# Interface replacements in a minibinder against a response regulator receiver protein

The target was a response regulator receiver protein from Beijerinckiaceae.

Target sequence: MASALAVQNIQKPRLLIVEDEPFILLTLEDMLSDLGCTVAGSVTRVSEALDFIERESIDGALLDVNLGHQKIDPVADRLAALGQPFIFTTGYGPSGVPPTHNQRPVLQKPFRMDDLAKILRAEFKLDLITLDS

Starting binder sequence: MSLEEVFEKVEEKVKEFAEVYEEGLSEEAKKKFDKIAEEMLELFELSPIIGMFFRKALDRYVEKGNPEKSAKAMLRYAKRFRNELDELNQ

In silico complex, binder last:
């Protein structure tokens, strides 16, 4: 069905952020805004992410693999089942990327806006706003 | 050095940067921006969290040459960082 026919000429990707470190979350929100994305929501728990995905329309997600003792696997599984694109972010140390999603893009912290932009363009296949200033 | 100690030094540099911007753009202002940016980058090496949090704002100057956007972003980030520190210290 051609749901894309209802889309306006301006497309701001609506993204979910799953991240429990408040300073990282603030940084991501600002970077995504500068890239022309809308942060549709930000959550810190897997259960919140699953609830959000079931209730809201999103164009993709950024999934932190370092959510304390929580495994990100159920969120990644659900997004994949829905055909929603996503990337992982990771901090220091061993990767927590779910084995069944090990071919998804991974952005290692600390990262810069150019790194984020490159991955989003490649994975989400969206025309992001280029901010040269 | 603690997270708060590094942040306090970064906060001082953010204020200095904003004051230079408010005085007007000039070749002398560029020299001051460059010196402050160098000092901030050194502080970021002391704390990866502060570096990631503030680096994008500083790069609006360092990478893009836009001191106005950099100053405005750094002031906003400093206020947000201060608020978050206050909440975590309860």
């Amino acid at each position: 069905m051609a749901s894309a026919l209802a889309v306006q000429n301006i497309q701001k990707p609506r993204l979910l952020i799953v991240e429990d470190e408040p300073f990282i979350l603030l940084t991501l929100e600002d970077m995504l805004s500068d890239l022309g994305c809308t942060v549709a929501g930000s959550v810190t728990r897997v259960s919140e992410a699953l609830d959000f995905i079931e209730r809201e329309s999103i164009d993709g997600a950024l999934l932190d693999v370092n959510l304390g003792h929580q495994k990100i696997d159920p969120v990644a599984d659900r997004l994949a089942a829905l055909g929603q694109p996503f990337i992982f972010t990771t901090g220091y140390g061993p990767s927590g990327v779910p084995p069944t999603h090990n071919q998804r893009p991974v952005l290692q912290k600390p990262f810069r806006m150019d790194d984020l932009a490159k991955i989003l363009r490649a994975e989400f296949k969206l025309d992001l706003i280029t901010l040269d200033s | 050095m603690s997270l708060e100690e590094v942040f306090e030094k970064v906060e001082e540099k953010v204020k200095e940067f904003a004051e230079v911007y408010e005085e007007g753009l000039s070749e002398e202002a560029k020299k001051k921006f460059d010196k402050i940016a160098e000092e901030m980058l050194e502080l970021f090496e002391l704390s990866p969290i502060i570096g990631m949090f503030f680096r994008k704002a500083l790069d609006r100057y360092v990478e893009k040459g836009n001191p106005e956007k950099s100053a405005k972003a750094m002031l906003r980030y400093a206020k947000r960082f201060r608020n978050e520190l206050d909440e975590l210290n309860q």

All structures and outcomes described here were predicted computationally, and none was measured experimentally.

## F53->L and R80->V

The first mutant shortened binder residues F53 (helix 3) and R80 (helix 4), which both lay against target L26. It was predicted to bind more weakly than the starting design, the initial reference. No reliable pose emerged; the smaller side chains may have covered target L26 less well.

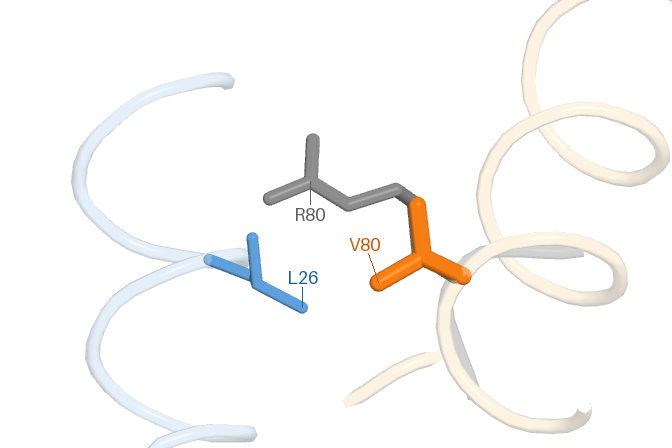
R80->V near target L26, overlaid on the reference pose, with the old side chain gray, the new one orange and the target blue. Here and below, any dashes link polar atoms that lie close in one sampled model; only those that persist from model to model count as bonds in the text.

## E84->L

Binder E84, in helix 4, rested against target F23. With leucine there, the modelled interaction became much stronger, and this mutant became the reference. L84 contacted target P22, F23 and L26, a nonpolar patch that probably suited a branched hydrocarbon better than a carboxylate, which is costly to remove from water.

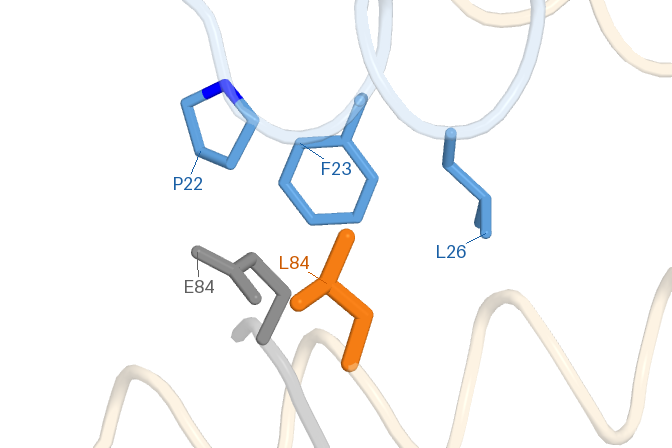
E84->L with target P22, F23 and L26.

## P48->K and M52->W

In binder helix 3, P48 touched target P110, while M52 nestled among target I24, T27, P110 and F111. Replacing both caused a large predicted loss. The binder could not be placed confidently. Tryptophan may have been too bulky, or lysine unsuited to the nonpolar surroundings.

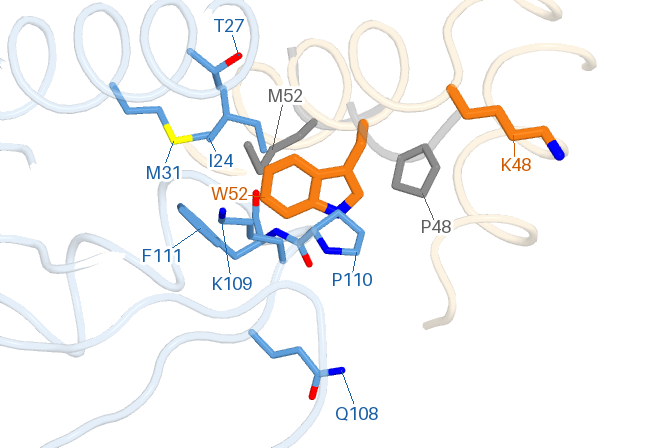
P48->K and M52->W overlaid on the reference pose, with target I24, T27, M31, Q108, K109, P110 and F111.

## K56->D

Binder K56, in helix 3, formed salt bridges with target D30 and D34 and touched target M113. Reversing its charge was predicted to impair binding. D56 paired with target R112, still touched target M113 and hydrogen-bonded to its backbone. However, both original bridges disappeared, as did the hydrogen bond from binder Y77 to target D30. Leaving the acidic patch with fewer partners probably outweighed the gains.

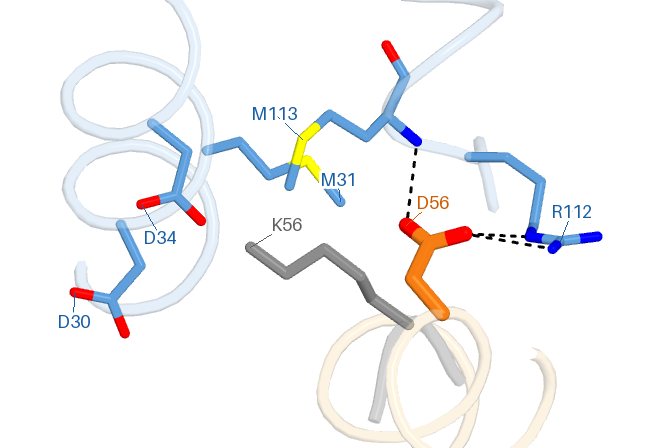
K56->D with target D30, M31, D34, R112 and M113.

## N83->E

Binder N83, in helix 4, had no persistent target contact. The glutamate mutant was expected to be a much weaker binder. Its pose was uncertain, and the contacts did not explain the loss.

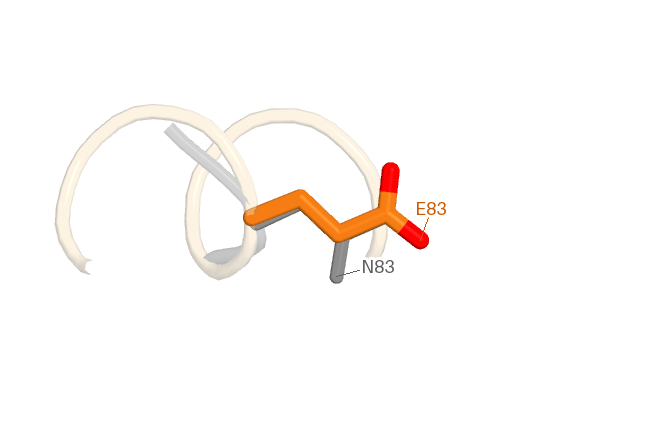
N83->E overlaid on the reference pose, with no target residue close enough to show.

## F81->L

The ring of binder F81, in helix 4, met target F23. Leucine produced a large predicted loss. No dependable pose was obtained, but the larger, aromatic side chain may have been needed to support target F23.

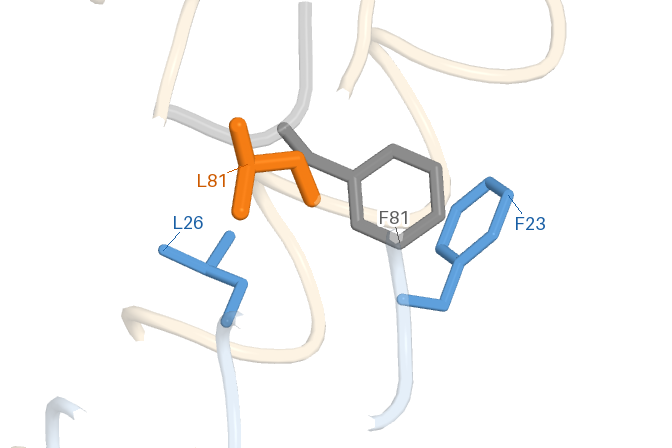
F81->L with target F23 and L26.

## Y77->I and L85->H

In binder helix 4, Y77 hydrogen-bonded to target D30 and L85 touched target F23. The double mutant was predicted to bind far more weakly. Its placement was unresolved. Isoleucine cannot supply that hydrogen bond, and histidine brings polarity to a nonpolar contact, so either could have contributed.

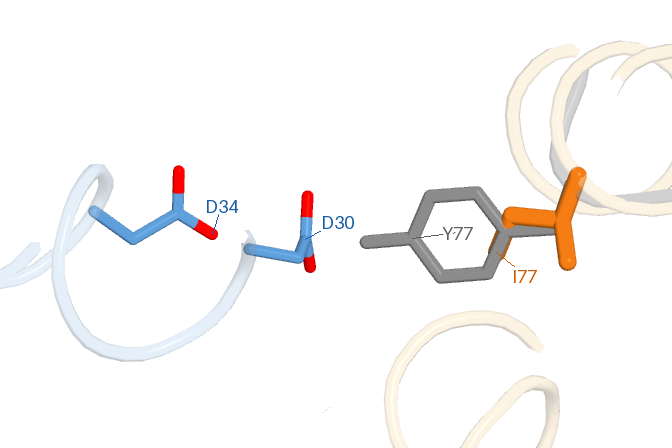
Y77->I overlaid on the reference pose, with target D30 and D34.

## Y77->K and R80->K

Binder Y77 and R80 both engaged target D30, through a hydrogen bond and a salt bridge, respectively. Two lysines gave a predicted gain and were carried into the new reference. Both formed salt bridges with target D30, which binder F53 now also touched, while binder K56 lost its bridges to target D30 and D34. The extra positive charge plausibly suited this acidic patch, although neither replacement was tested alone.

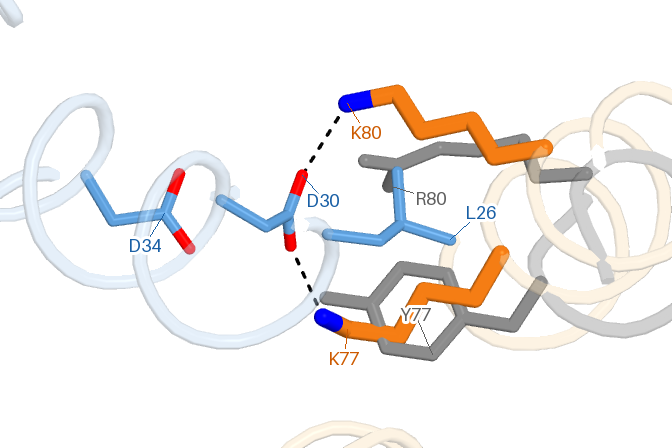
Y77->K and R80->K with target L26, D30 and D34.

## R60->F and F81->V

Binder R60, in helix 3, hydrogen-bonded to the backbone of target S133, and binder F81 contacted target F23. The modelled interaction became much weaker after their replacement. F60 found no lasting partner, V81 still touched target F23, and binder D59 and E63 lost their bridges to target R112. Binder I50 and F53 now reached target F23, suggesting a shifted interface. The result agreed with F81->L, though R60->F may have contributed.

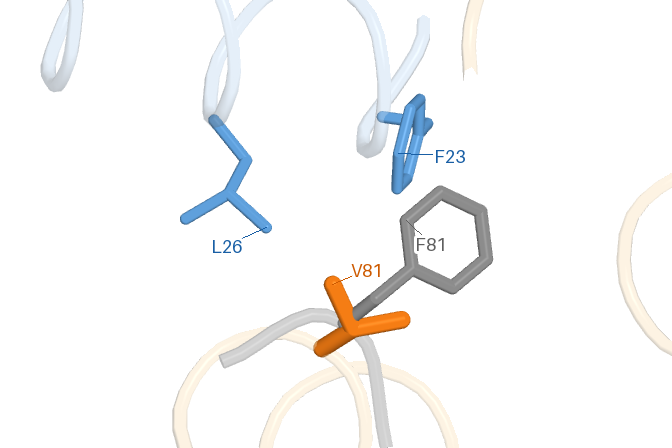
F81->V with target F23 and L26.

## D59->E and L84->A

Binder D59, in helix 3, paired with target R112, and binder L84 covered target P22, F23 and L26. Together, the replacements were predicted to impair binding. E59 kept the salt bridge, although binder E63 lost its own, and A84 reached only target F23. Reduced nonpolar coverage seemed the likelier cause, but was not isolated.

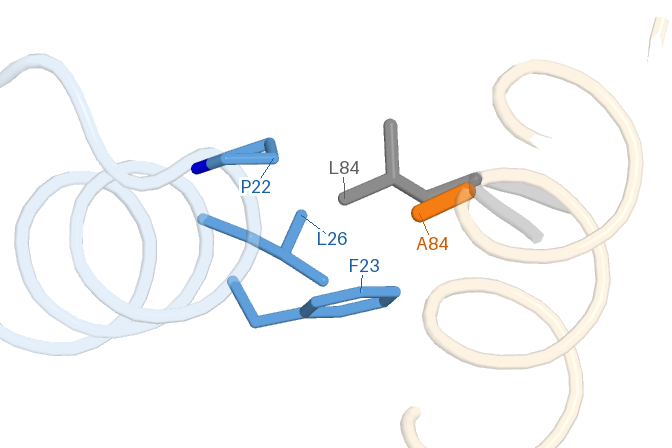
L84->A with target P22, F23 and L26.

## A29->N and K72->E

Neither A29 (binder helix 2) nor K72 (binder helix 4) contacted the target consistently. Predicted binding was essentially unchanged in the mutant, and the reference was retained. The new side chains also stayed out of the interface, which probably explained their neutrality.

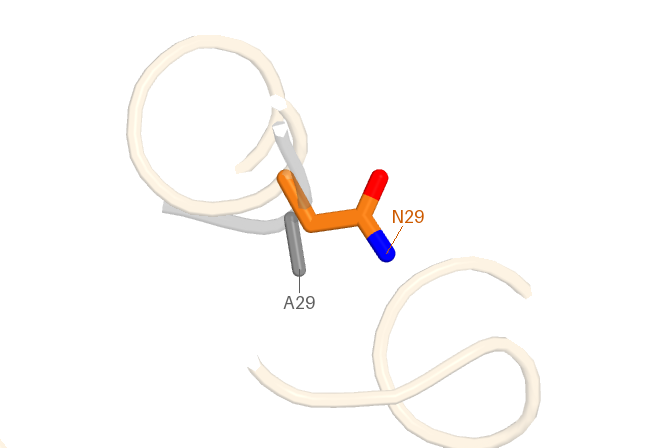
A29->N, with no target residue near enough to draw.

## A29->N and K56->D

In the current reference, binder A29 had no target partner, and binder K56 touched only target M113. This pair of replacements was predicted to improve binding, and the mutant became the reference. N29 made no stable contact. D56 lay against target R112, formed a salt bridge with it and hydrogen-bonded to the backbone of target M113, while binder E63 lost its bridge to target R112.

Because A29->N had appeared neutral alongside K72->E, K56->D was the probable source of the gain. Its earlier predicted loss suggested a dependence on context: with binder K77 and K80 now serving target D30, position 56 had no salt bridges left to forfeit.

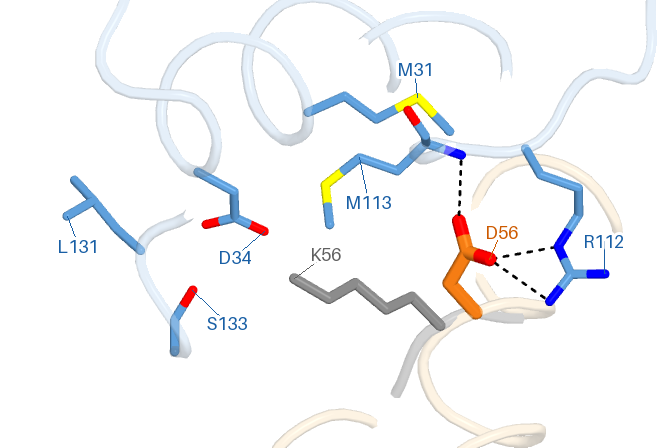
K56->D with target M31, D34, R112, M113, L131 and S133.

## D59->L and K80->A

Binder D59 paired with target R112, while binder K80 bridged to target D30 and lay along target L26. The mutant was expected to be a weaker binder. L59 only grazed target R112, and A80 scarcely reached target L26. Removing two complementary charges probably accounted for the loss.

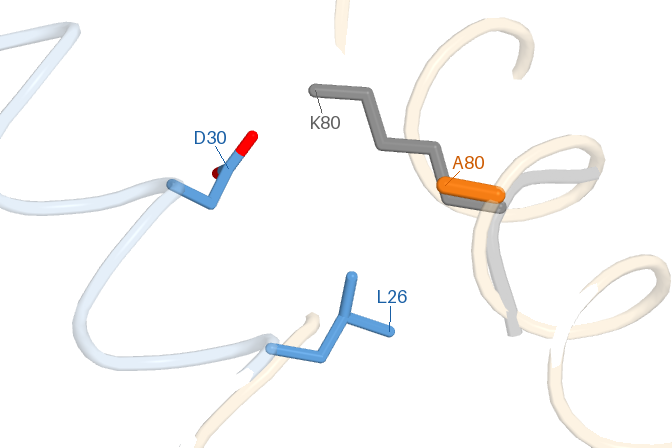
K80->A with target L26 and D30.

## R55->K and L84->Y

Binder R55, in helix 3, sat against the similarly charged target R112, and binder L84 contacted target P22, F23 and L26. A large predicted loss followed their replacement. K55 remained near target R112 and Y84 kept all three partners, but binder L85 and L88 lost their contacts with that patch. The bulkier tyrosine may have held the end of helix 4 away, though its effect was not separated from that of R55->K.

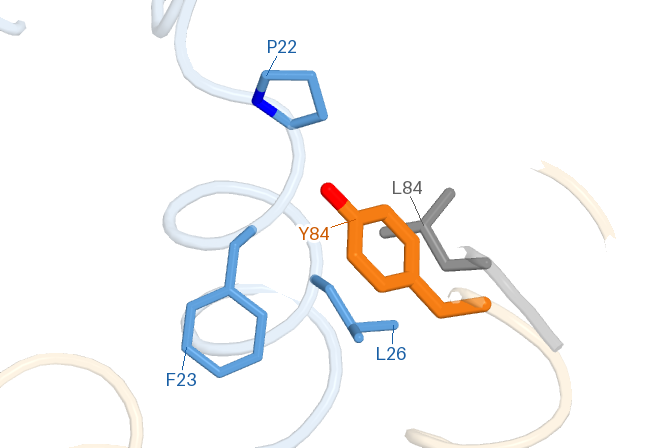
L84->Y with target P22, F23 and L26.

## E23->K

Binder E23, in helix 1, lacked any regular target contact. Charge reversal left the modelled interaction about as strong as before, and the reference stood. Binder K23 likewise found no partner, suggesting that charge mattered little here.

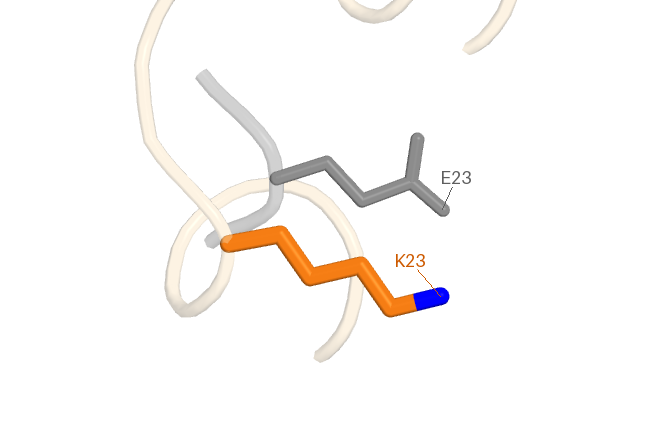
Binder E23->K, with no target residue within drawing range.

## F53->K and D56->L

Binder F53 lay across target L26, T27 and D30, and binder D56 engaged target R112 and the backbone of target M113. The mutant was predicted to bind much more weakly. It gave no trustworthy pose. Loss of aromatic packing, of the aspartate's polar bonds, or of both could have been responsible.

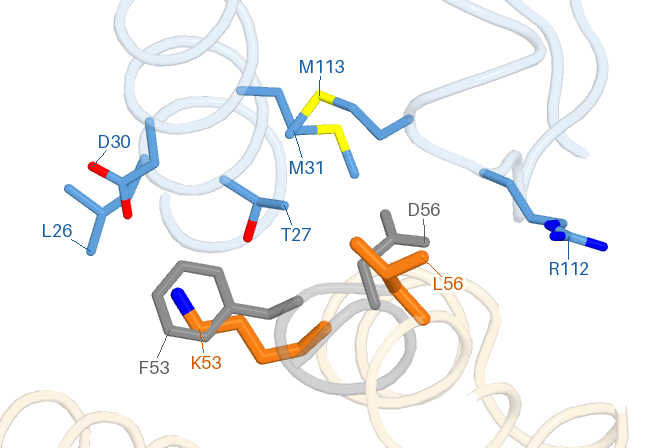
F53->K and D56->L with target L26, T27, D30, M31, R112 and M113.

## K80->D and L88->F

In binder helix 4, K80 contacted target L26 and D30, and L88 touched target P22 and F23. The modelled interaction weakened with these replacements. F88 kept both partners, whereas D80 placed a negative charge beside target D30, which also lost contact with binder F53. Repulsion in place of a salt bridge was a plausible cause, although a cost from F88 could not be excluded.

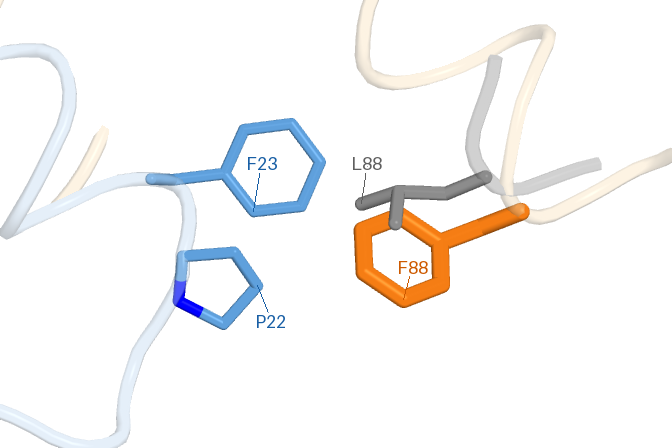
L88->F with target P22 and F23.

## A29->N, K56->D, Y77->K, R80->K and E84->L combined

The best design carried these five replacements and was predicted to bind far more tightly than the starting design, with a confidently modelled interface.

Final binder sequence: MSLEEVFEKVEEKVKEFAEVYEEGLSEENKKKFDKIAEEMLELFELSPIIGMFFRDALDRYVEKGNPEKSAKAMLRKAKKFRNLLDELNQ

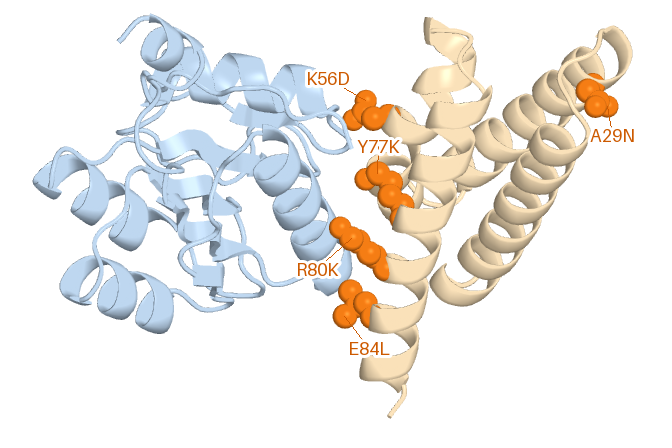
The final complex, with the target pale blue, the binder pale orange and side chains differing from the start as orange spheres.

Overall, the predictions favored a nonpolar center flanked by matched charges. Binder F81, L84, L85 and L88 covered the patch around target F23, with leucine preferred at position 84. Binder I49, M52 and F53 extended this packing across target I24, L26, T27, P110 and F111. On one flank, target D30 was best served by positive side chains, supplied by binder R76, K77 and K80. On the other, target R112 was matched by binder D56 and D59, although aspartate at 56 was favored only once the two lysines were present.

The predictions disfavored shrinking binder F81 or placing glutamate at 83 or 84. Double mutants also argued, less directly, against a very small or bulky residue at 84, tryptophan at 52, loss of the ring at 53, and a neutral or acidic residue at 80. The replacements tried at binder positions 23, 29 and 72 appeared to matter little.